# Recognizing a polar loop surface on a DUF167 family protein

This site on a DUF167 family protein from Sneathiella consists mostly of loops and offers few large nonpolar side chains. A binder must cover small residues, find partners for exposed backbone groups and accommodate both positive and negative charges, all in competition with water.

Target sequence: MSFLSTVDEKAWFRHADGLNLRVRLTPSASANRMQGVEKSGDGLTRAKVAVTVVPEKGKANKALIKILSKHLGVAQRDIDLVSGATDRNKTLLLKGDADSLEKTLKRLFAPVQ

The starting design is a 63-residue minibinder: DEDEDEEDYEENLRRAKAYTRAKLAAQGIDGDSPENDDAFYNVFKEIWPIVKAENAAKKKAAS

Structure prediction before any mutation:
Amino acid sequence: MSFLSTVDEKAWFRHADGLNLRVRLTPSASANRMQGVEKSGDGLTRAKVAVTVVPEKGKANKALIKILSKHLGVAQRDIDLVSGATDRNKTLLLKGDADSLEKTLKRLFAPVQ
Amino acid sequence: DEDEDEEDYEENLRRAKAYTRAKLAAQGIDGDSPENDDAFYNVFKEIWPIVKAENAAKKKAAS
């Protein structure tokens, strides 16, 4: 049995203030969705999120923070966009207890069986 | 354009999504299906500026 496992690829990584979450955002979607994970062409794993708002004047970024806040139980003020303000590939800092956040992220974005 | 009020934005969004859905349907693609979110977005990107320009032209003509 191999000790090396590809199932440990995660869309998040630790930070002193909580966890960083990598996201692939689809703006202007038909519905708001949180849709599992994908491995991008750069080899990084990203949580897939769709929002209905357009990607203009920060609307999509605000909607992303709102949907994450709702599903993770993290106040919007504790979610910072670290990179990718104008890109679909984004990194956000989730401020809080890293162990608690990780448990929640595993439930939301673990591969379904 | 930056001063678009909430009612104009929502109506423009509704129109742009309806056009997007129709264009995808002509290609045999269900725009309401999650697996087609990227296709929806790629078409929407082309339509959205057109809908905004139509709205701006209507406002200018009415002033």

No experimental measurements enter this account, and all structures and binding effects are computational predictions.

The binder's first helix sets Tyr9 against target Val54 and Lys59, while its Lys17 hydrogen-bonds to the backbone of target Ala29 and Thr52. Its second helix runs along the target loop from Pro27 to Ser30, with salt bridges to target Arg33, Arg88 and Glu56. Each candidate is compared with the parent, meaning the best design so far.

## Glutamate 2 to alanine, phenylalanine 40 to leucine

The first candidate changes glutamate 2 to alanine and phenylalanine 40 to leucine, and is predicted to bind worse. In the parent, Glu2 in the N-terminal loop rests against target Lys57, and Phe40 in the second helix covers target Ser28, Ala29 and Ser30. No reliable bound arrangement emerges for the candidate. A flat ring may cover these small residues better than branched leucine, but the lost charge could also matter.

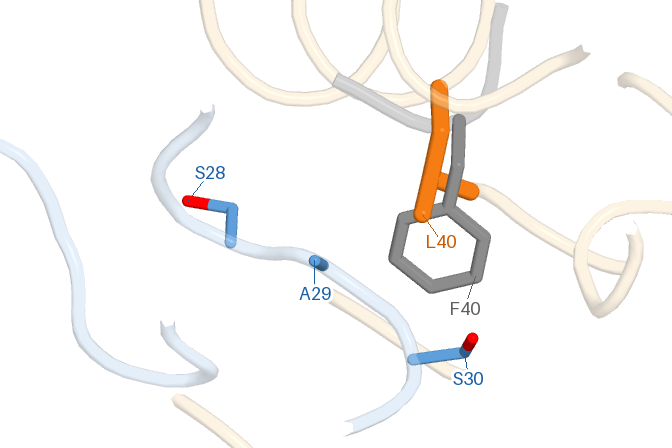
Phenylalanine 40 to leucine beside target Ser28, Ala29 and Ser30, with the old side chain gray, the new one orange and target residues blue. Throughout, dashed lines are the polar contacts of just the one model drawn; a bond that most other predictions lack is treated as absent in the text.

## Aspartate 1 to valine, glutamate 2 to aspartate, lysine 17 to tyrosine

The predicted effect of aspartate 1 to valine, glutamate 2 to aspartate and lysine 17 to tyrosine is negative. The parent's first two residues meet target Lys57, Asp1 through a backbone hydrogen bond. Tyrosine may be too bulky and rigid for the space where Lys17 reaches the target backbone, although the candidate's placement is too uncertain to tell.

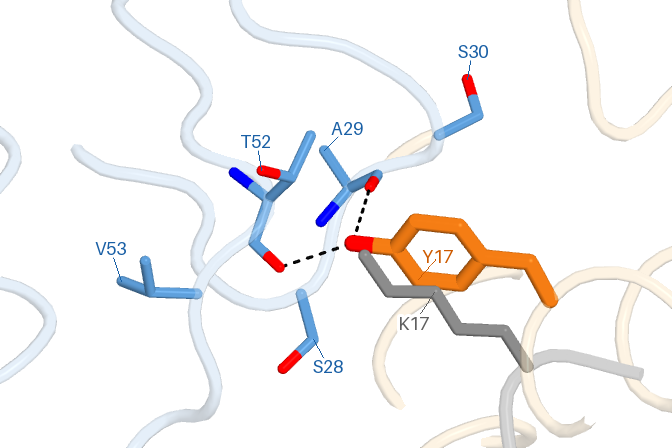
Lysine 17 to tyrosine near target Ala29, Ser30 and Thr52.

## Lysine 52 to alanine

With lysine 52 changed to alanine, the candidate is predicted to bind worse. The parent's Lys52, in the second helix, forms a salt bridge with target Glu56 that a methyl group cannot supply. The model no longer settles on a complex, and this lone substitution suggests that the ion pair helps secure the helix.

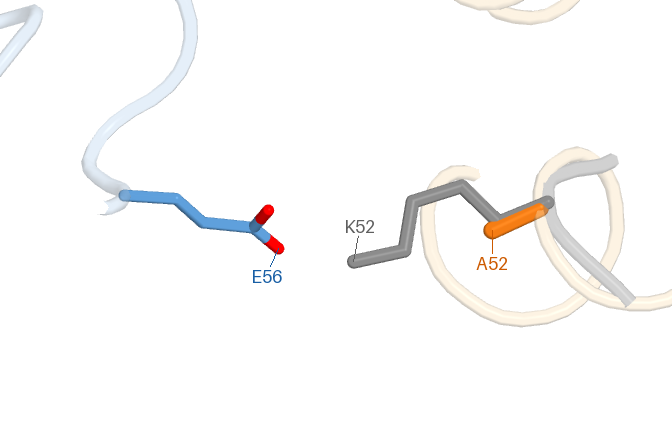
Lysine 52 to alanine beside target Glu56, with the candidate overlaid on the parent's pose.

## Lysine 17 to asparagine, tyrosine 41 to asparagine

Changing both lysine 17 and tyrosine 41 to asparagine has a negative predicted effect. The parent's Tyr41, in the second helix, lies against target Pro27, Ser28 and Arg88. Asparagine offers neither that broad ring nor lysine's reach toward the target backbone. Either loss could matter, and no dependable complex is available to distinguish them.

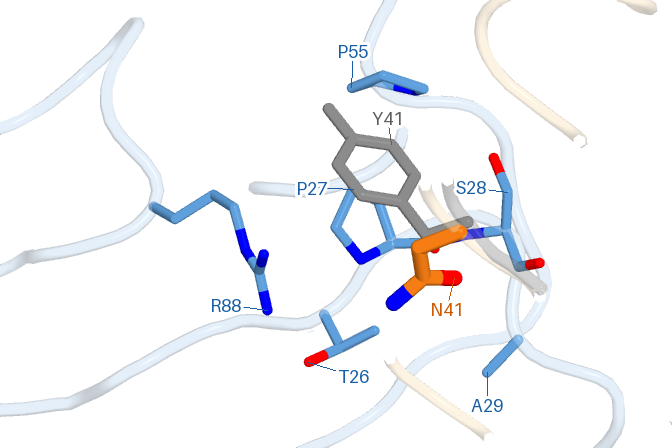
Tyrosine 41 to asparagine near target Pro27, Ser28 and Arg88, superimposed on the parent's pose.

## Aspartate 38 to glutamate

Aspartate 38 to glutamate gives a candidate that is predicted to bind better. From the second helix, Asp38 hydrogen-bonds to target Thr26 and pairs with target Arg88, whereas Glu38 keeps only the salt bridge. The extra methylene may let the carboxylate meet the arginine in a more relaxed geometry, outweighing the lost bond. This candidate becomes the parent.

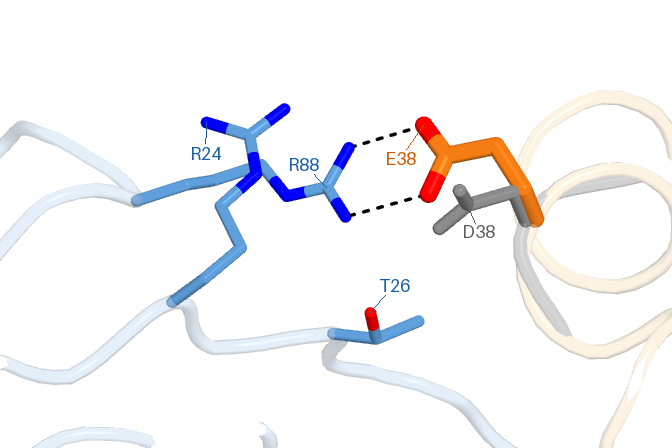
Aspartate 38 to glutamate with target Arg24, Thr26 and Arg88.

## Aspartate 32 to leucine, serine 33 to glutamate, tryptophan 48 to isoleucine

A candidate combining aspartate 32 to leucine, serine 33 to glutamate and tryptophan 48 to isoleucine is predicted to bind much worse. In the parent's connecting loop, Asp32 makes a backbone hydrogen bond to target Arg33, which binder Ser33 only grazes. Binder Trp48, in the second helix, rests on target Val54 and hydrogen-bonds to target Glu56. Isoleucine lacks both the broad face and the donor, a plausible cost, but the candidate cannot be placed reliably and the loop substitutions may contribute.

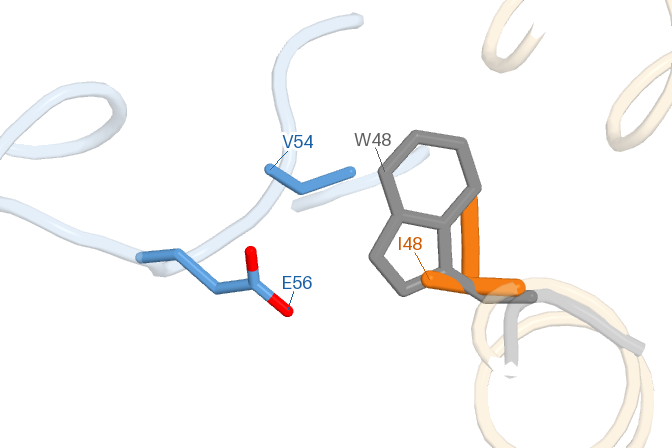
Tryptophan 48 to isoleucine beside target Val54 and Glu56, overlaid on the parent's pose.

## Serine 33 to arginine, phenylalanine 44 to methionine, lysine 58 to arginine

For serine 33 to arginine, phenylalanine 44 to methionine and lysine 58 to arginine together, the predicted effect is strongly positive. In the second helix, Met44 keeps phenylalanine's contact with target Ser28 but gives up target Val54, and binder Tyr41 gains contact with target Thr26. The binder's new Arg33 still only brushes target Arg33, and position 58 remains without a steady partner. Flexible methionine may let the helix settle more comfortably, though these modest contact changes do not explain so large a gain. All three substitutions are carried forward.

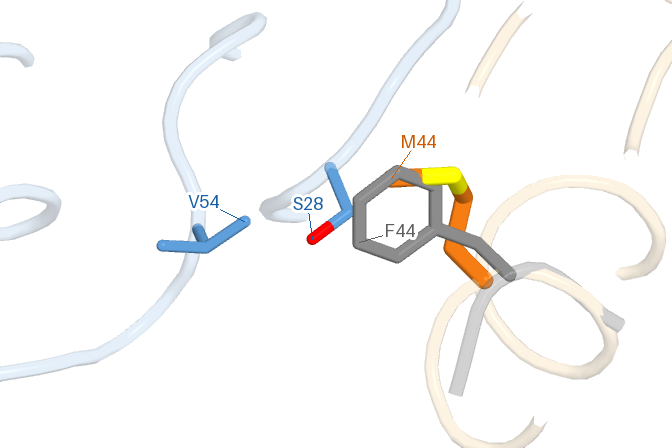
Phenylalanine 44 to methionine near target Ser28 and Val54.

## Leucine 13 to histidine, lysine 17 to methionine

The next candidate carries leucine 13 to histidine and lysine 17 to methionine in the first helix, and is predicted to bind better. Leu13 scarcely reaches target Thr52 and Val54, whereas His13 lies against Thr52 and hydrogen-bonds to its backbone. Met17 gives up lysine's hydrogen bonds and rests on target Ser30 and Thr52, so histidine appears to take over part of the polar role.

Elsewhere, binder Arg21 and Asp37 gain hydrogen bonds to target Ser30, and Asp37 meets target Ala29, while binder Tyr41 leaves target Thr26. The pair passes into the new parent, with neither substitution tested alone.

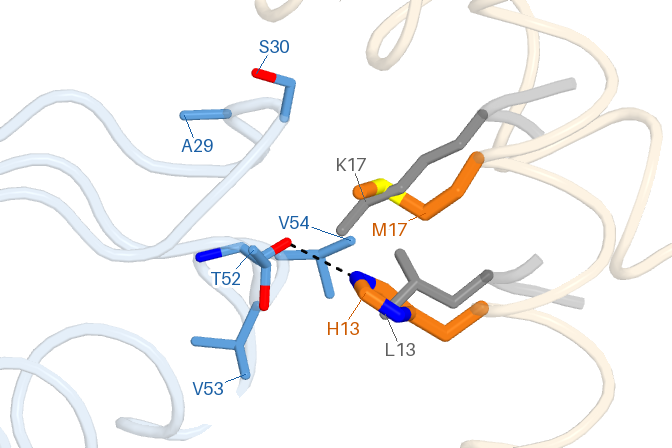
Leucine 13 to histidine and lysine 17 to methionine near target Ala29, Ser30, Thr52 and Val54.

## Glutamate 38 to aspartate, phenylalanine 40 to tryptophan, methionine 44 to phenylalanine

Glutamate 38 to aspartate, phenylalanine 40 to tryptophan and methionine 44 to phenylalanine have a strongly negative predicted effect. Some contacts are gained: Trp40 hydrogen-bonds to the backbone of target Ser28, binder Tyr41 meets the same serine, and Phe44 recovers target Val54. However, Asp38 loses the salt bridge to target Arg88, and the bonds from binder Arg21 and Asp37 to target Ser30 disappear, as does Asp37's contact with target Ala29. The larger rings may shift the helix at the expense of its polar partners.

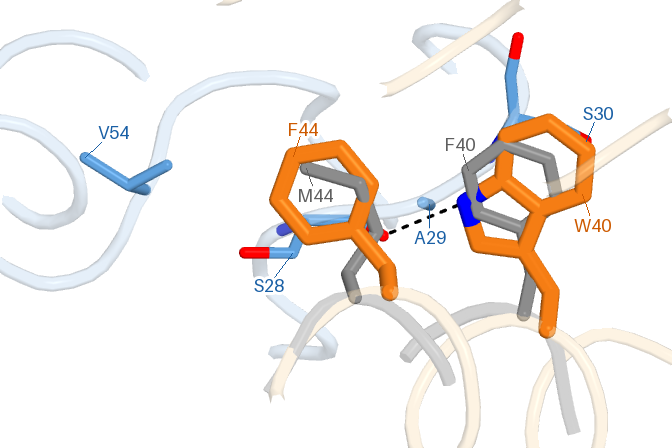
Phenylalanine 40 to tryptophan and methionine 44 to phenylalanine against target Ser28, Ala29, Ser30 and Val54.

## Arginine 33 to phenylalanine, methionine 44 to leucine, tryptophan 48 to phenylalanine

With arginine 33 to phenylalanine, methionine 44 to leucine and tryptophan 48 to phenylalanine, the candidate is predicted to bind far worse. Phe48 remains aromatic but cannot donate tryptophan's hydrogen bond to target Glu56, and leucine may adapt to target Ser28 less readily than methionine. Position 33 has little target contact to lose but could influence the binder's loop. Without a trustworthy complex, these explanations remain tentative.

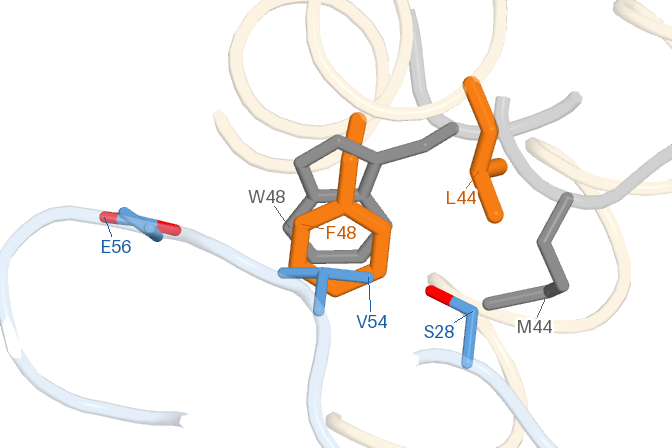
Methionine 44 to leucine and tryptophan 48 to phenylalanine near target Ser28, Val54 and Glu56.

## Glutamate 4 to histidine, phenylalanine 40 to lysine, tyrosine 41 to histidine

The predicted effect is strongly negative for glutamate 4 to histidine, phenylalanine 40 to lysine and tyrosine 41 to histidine. Position 4 has no lasting target contact in either form. His41 retains target Pro27 and Arg88 and adds target Pro55, but Lys40 only skims the stretch from Ser28 to Ser30 that phenylalanine covers. Binder Met44 gains target Val54, while binder Met17 loses target Ser30 and Thr52, and binder Arg21 loses its bond to Ser30. Exchanging a flat nonpolar surface for a charged chain plausibly loosens this region.

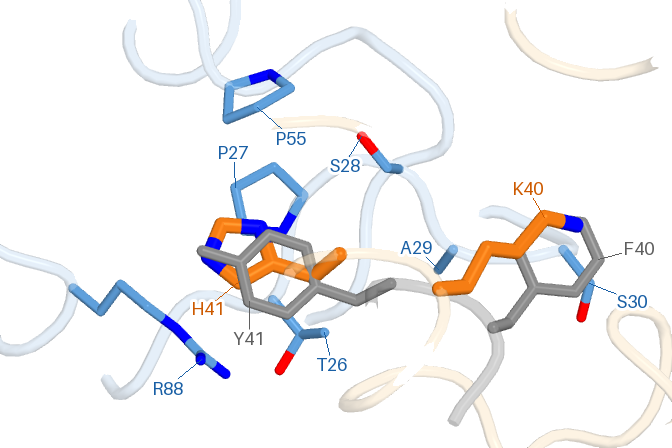
Phenylalanine 40 to lysine and tyrosine 41 to histidine beside the target loop from Pro27 to Ser30, with target Pro55 and Arg88.

## Aspartate 3 to glutamate, glutamate 4 to methionine, aspartate 30 to valine

Three loop substitutions, aspartate 3 to glutamate, glutamate 4 to methionine and aspartate 30 to valine, give a candidate predicted to bind better. None of the old residues holds a steady target contact, and among the new ones only Glu3 even brushes the target, at Lys57. Binder Asp32 now rests on target Ser30, and binder Asp37 bonds to that serine's backbone. Meanwhile, binder Arg21 and Gly31 lose their bonds to Ser30, and binder Met17 leaves target Thr52. This exchange does not clearly explain the gain, which may be indirect. The candidate becomes the parent.

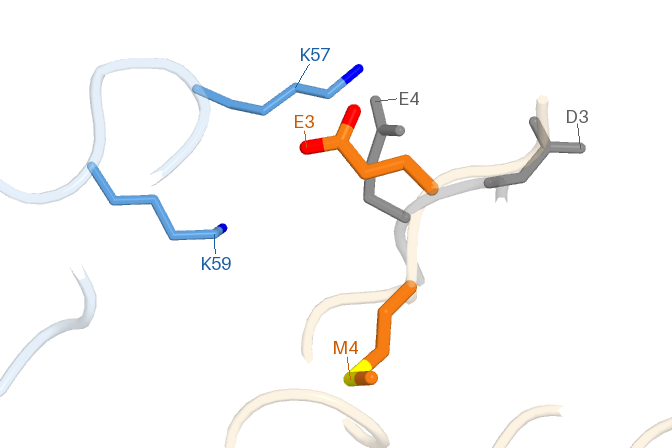
Aspartate 3 to glutamate and glutamate 4 to methionine, with target Lys57 and Lys59.

## Proline 34 to phenylalanine, lysine 52 to asparagine

Proline 34 to phenylalanine with lysine 52 to asparagine is predicted to bind much worse. At the start of the second helix, Phe34 keeps proline's contact with target Arg33 and adds target Gln35 and Lys48. The short, neutral Asn52 loses the salt bridge to target Glu56. That loss agrees with the alanine result at this position, although removing proline may also disturb the start of the helix.

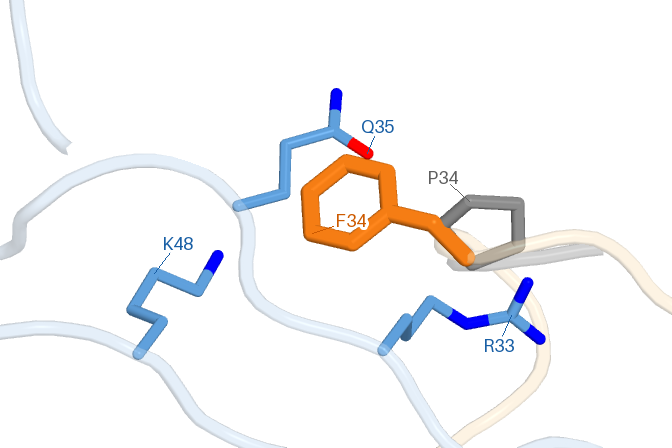
Proline 34 to phenylalanine near target Arg33, Gln35 and Lys48.

## Methionine 17 to leucine, proline 34 to arginine, tyrosine 41 to alanine

Methionine 17 to leucine, proline 34 to arginine and tyrosine 41 to alanine together have a large negative predicted effect. Position 17 touches the target only lightly before and after. Binder Arg34 meets target Gln35 instead of target Arg33, perhaps because like charges repel. Ala41 contacts target Ser28 but leaves target Pro27 and Arg88, another likely cost. A bond to the backbone of target Ser30 passes from binder Asp37 to binder Arg21.

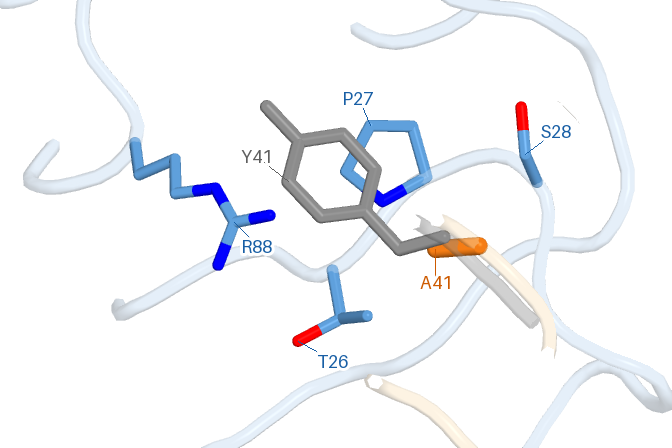
Tyrosine 41 to alanine near target Thr26, Pro27, Ser28 and Arg88.

## Glutamate 38 to proline

On its own, glutamate 38 to proline is predicted to bind far worse. It removes the carboxylate that pairs with target Arg88, and no credible bound arrangement remains. Proline also lacks the backbone NH needed within a helix, so the penalty may reflect distortion as well as lost charge.

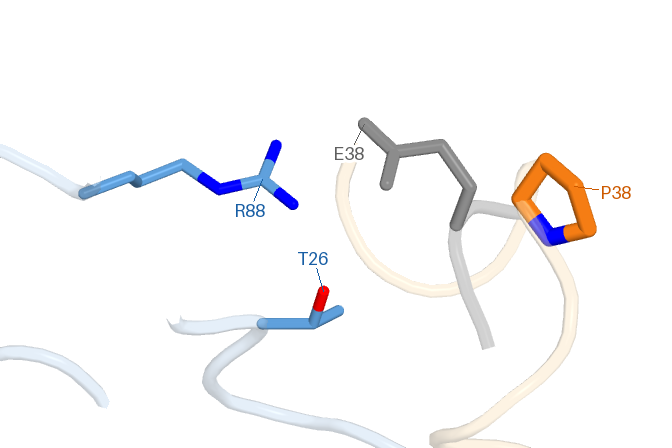
Glutamate 38 to proline with target Thr26 and Arg88, superimposed on the parent's pose.

## Aspartate 32 to asparagine, aspartate 37 to methionine, tryptophan 48 to phenylalanine

For aspartate 32 to asparagine, aspartate 37 to methionine and tryptophan 48 to phenylalanine, the predicted effect is strongly negative. The parent's Asp37, in the second helix, touches target Ala29, hydrogen-bonds to target Ser30 and its backbone, and forms a salt bridge with target Arg33. Methionine cannot reproduce that polar network. Asn32 removes another negative charge near the same arginine, and Phe48 lacks a donor for target Glu56. The candidate's position is unresolved, and any of these losses could contribute.

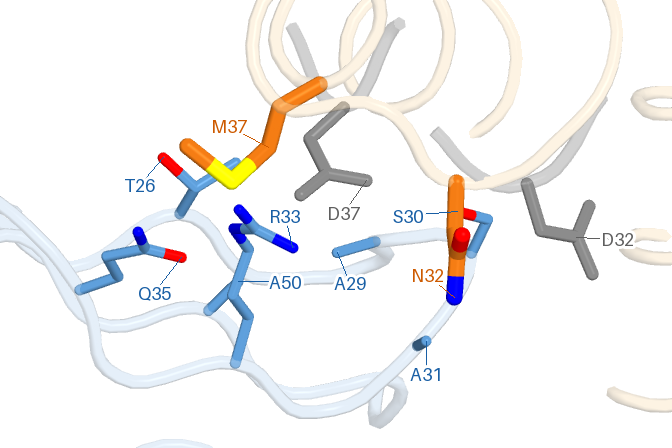
Aspartate 32 to asparagine and aspartate 37 to methionine near target Ala29, Ser30 and Arg33.

## The resulting design

The best design overall is the parent obtained with aspartate 3 to glutamate, glutamate 4 to methionine and aspartate 30 to valine. It also inherits His13, Met17, Arg33, Glu38, Met44 and Arg58. It is predicted to bind far better than the starting design, and its interface is modelled with confidence.

Final sequence: DEEMDEEDYEENHRRAMAYTRAKLAAQGIVGDRPENDEAFYNVMKEIWPIVKAENAARKKAAS

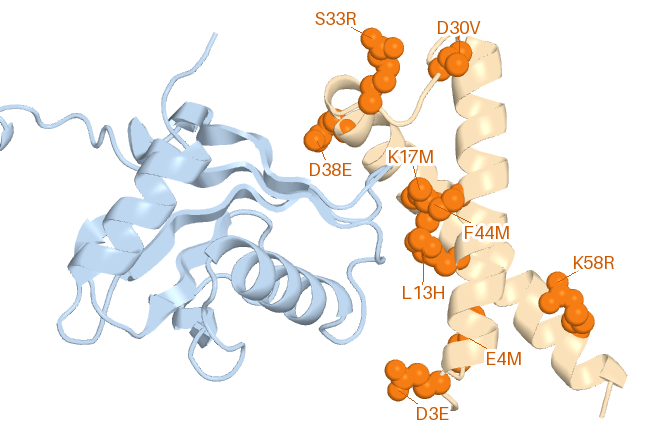
The whole final complex, with the target pale blue, the binder pale orange and side chains that differ from the start as orange spheres.

## What the target asks of a binder

The predictions favor a second helix with well-placed charges: binder Asp37 for target Arg33 and Ser30, Glu38 for target Arg88, and Lys52 for target Glu56. Single substitutions support the choices at positions 38 and 52, while the other preferences are inferred from grouped changes and modelled contacts.

Among those charges, the favored binder surface has Phe40 over target Ala29 and Ser30, Tyr41 against target Pro27 and Arg88, and flexible Met44 on target Ser28. Binder Trp48 both covers target Val54 and donates a hydrogen bond to target Glu56. In the first helix, Tyr9 and His13 supply polar rings that bond to the backbone of target Val54 and Thr52, respectively. Binder Asp32, Arg33 and Pro34 hold target Arg33 through backbone hydrogen bonds and packing.

The predictions argue against neutralizing the salt bridges, placing proline at position 38, stripping the ring from position 40 or 41, or removing the donor at position 48. Added bulk also calls for caution, since candidates with tryptophan at 40 or phenylalanine at 34 gain contacts yet lose polar partners and are predicted to bind much worse.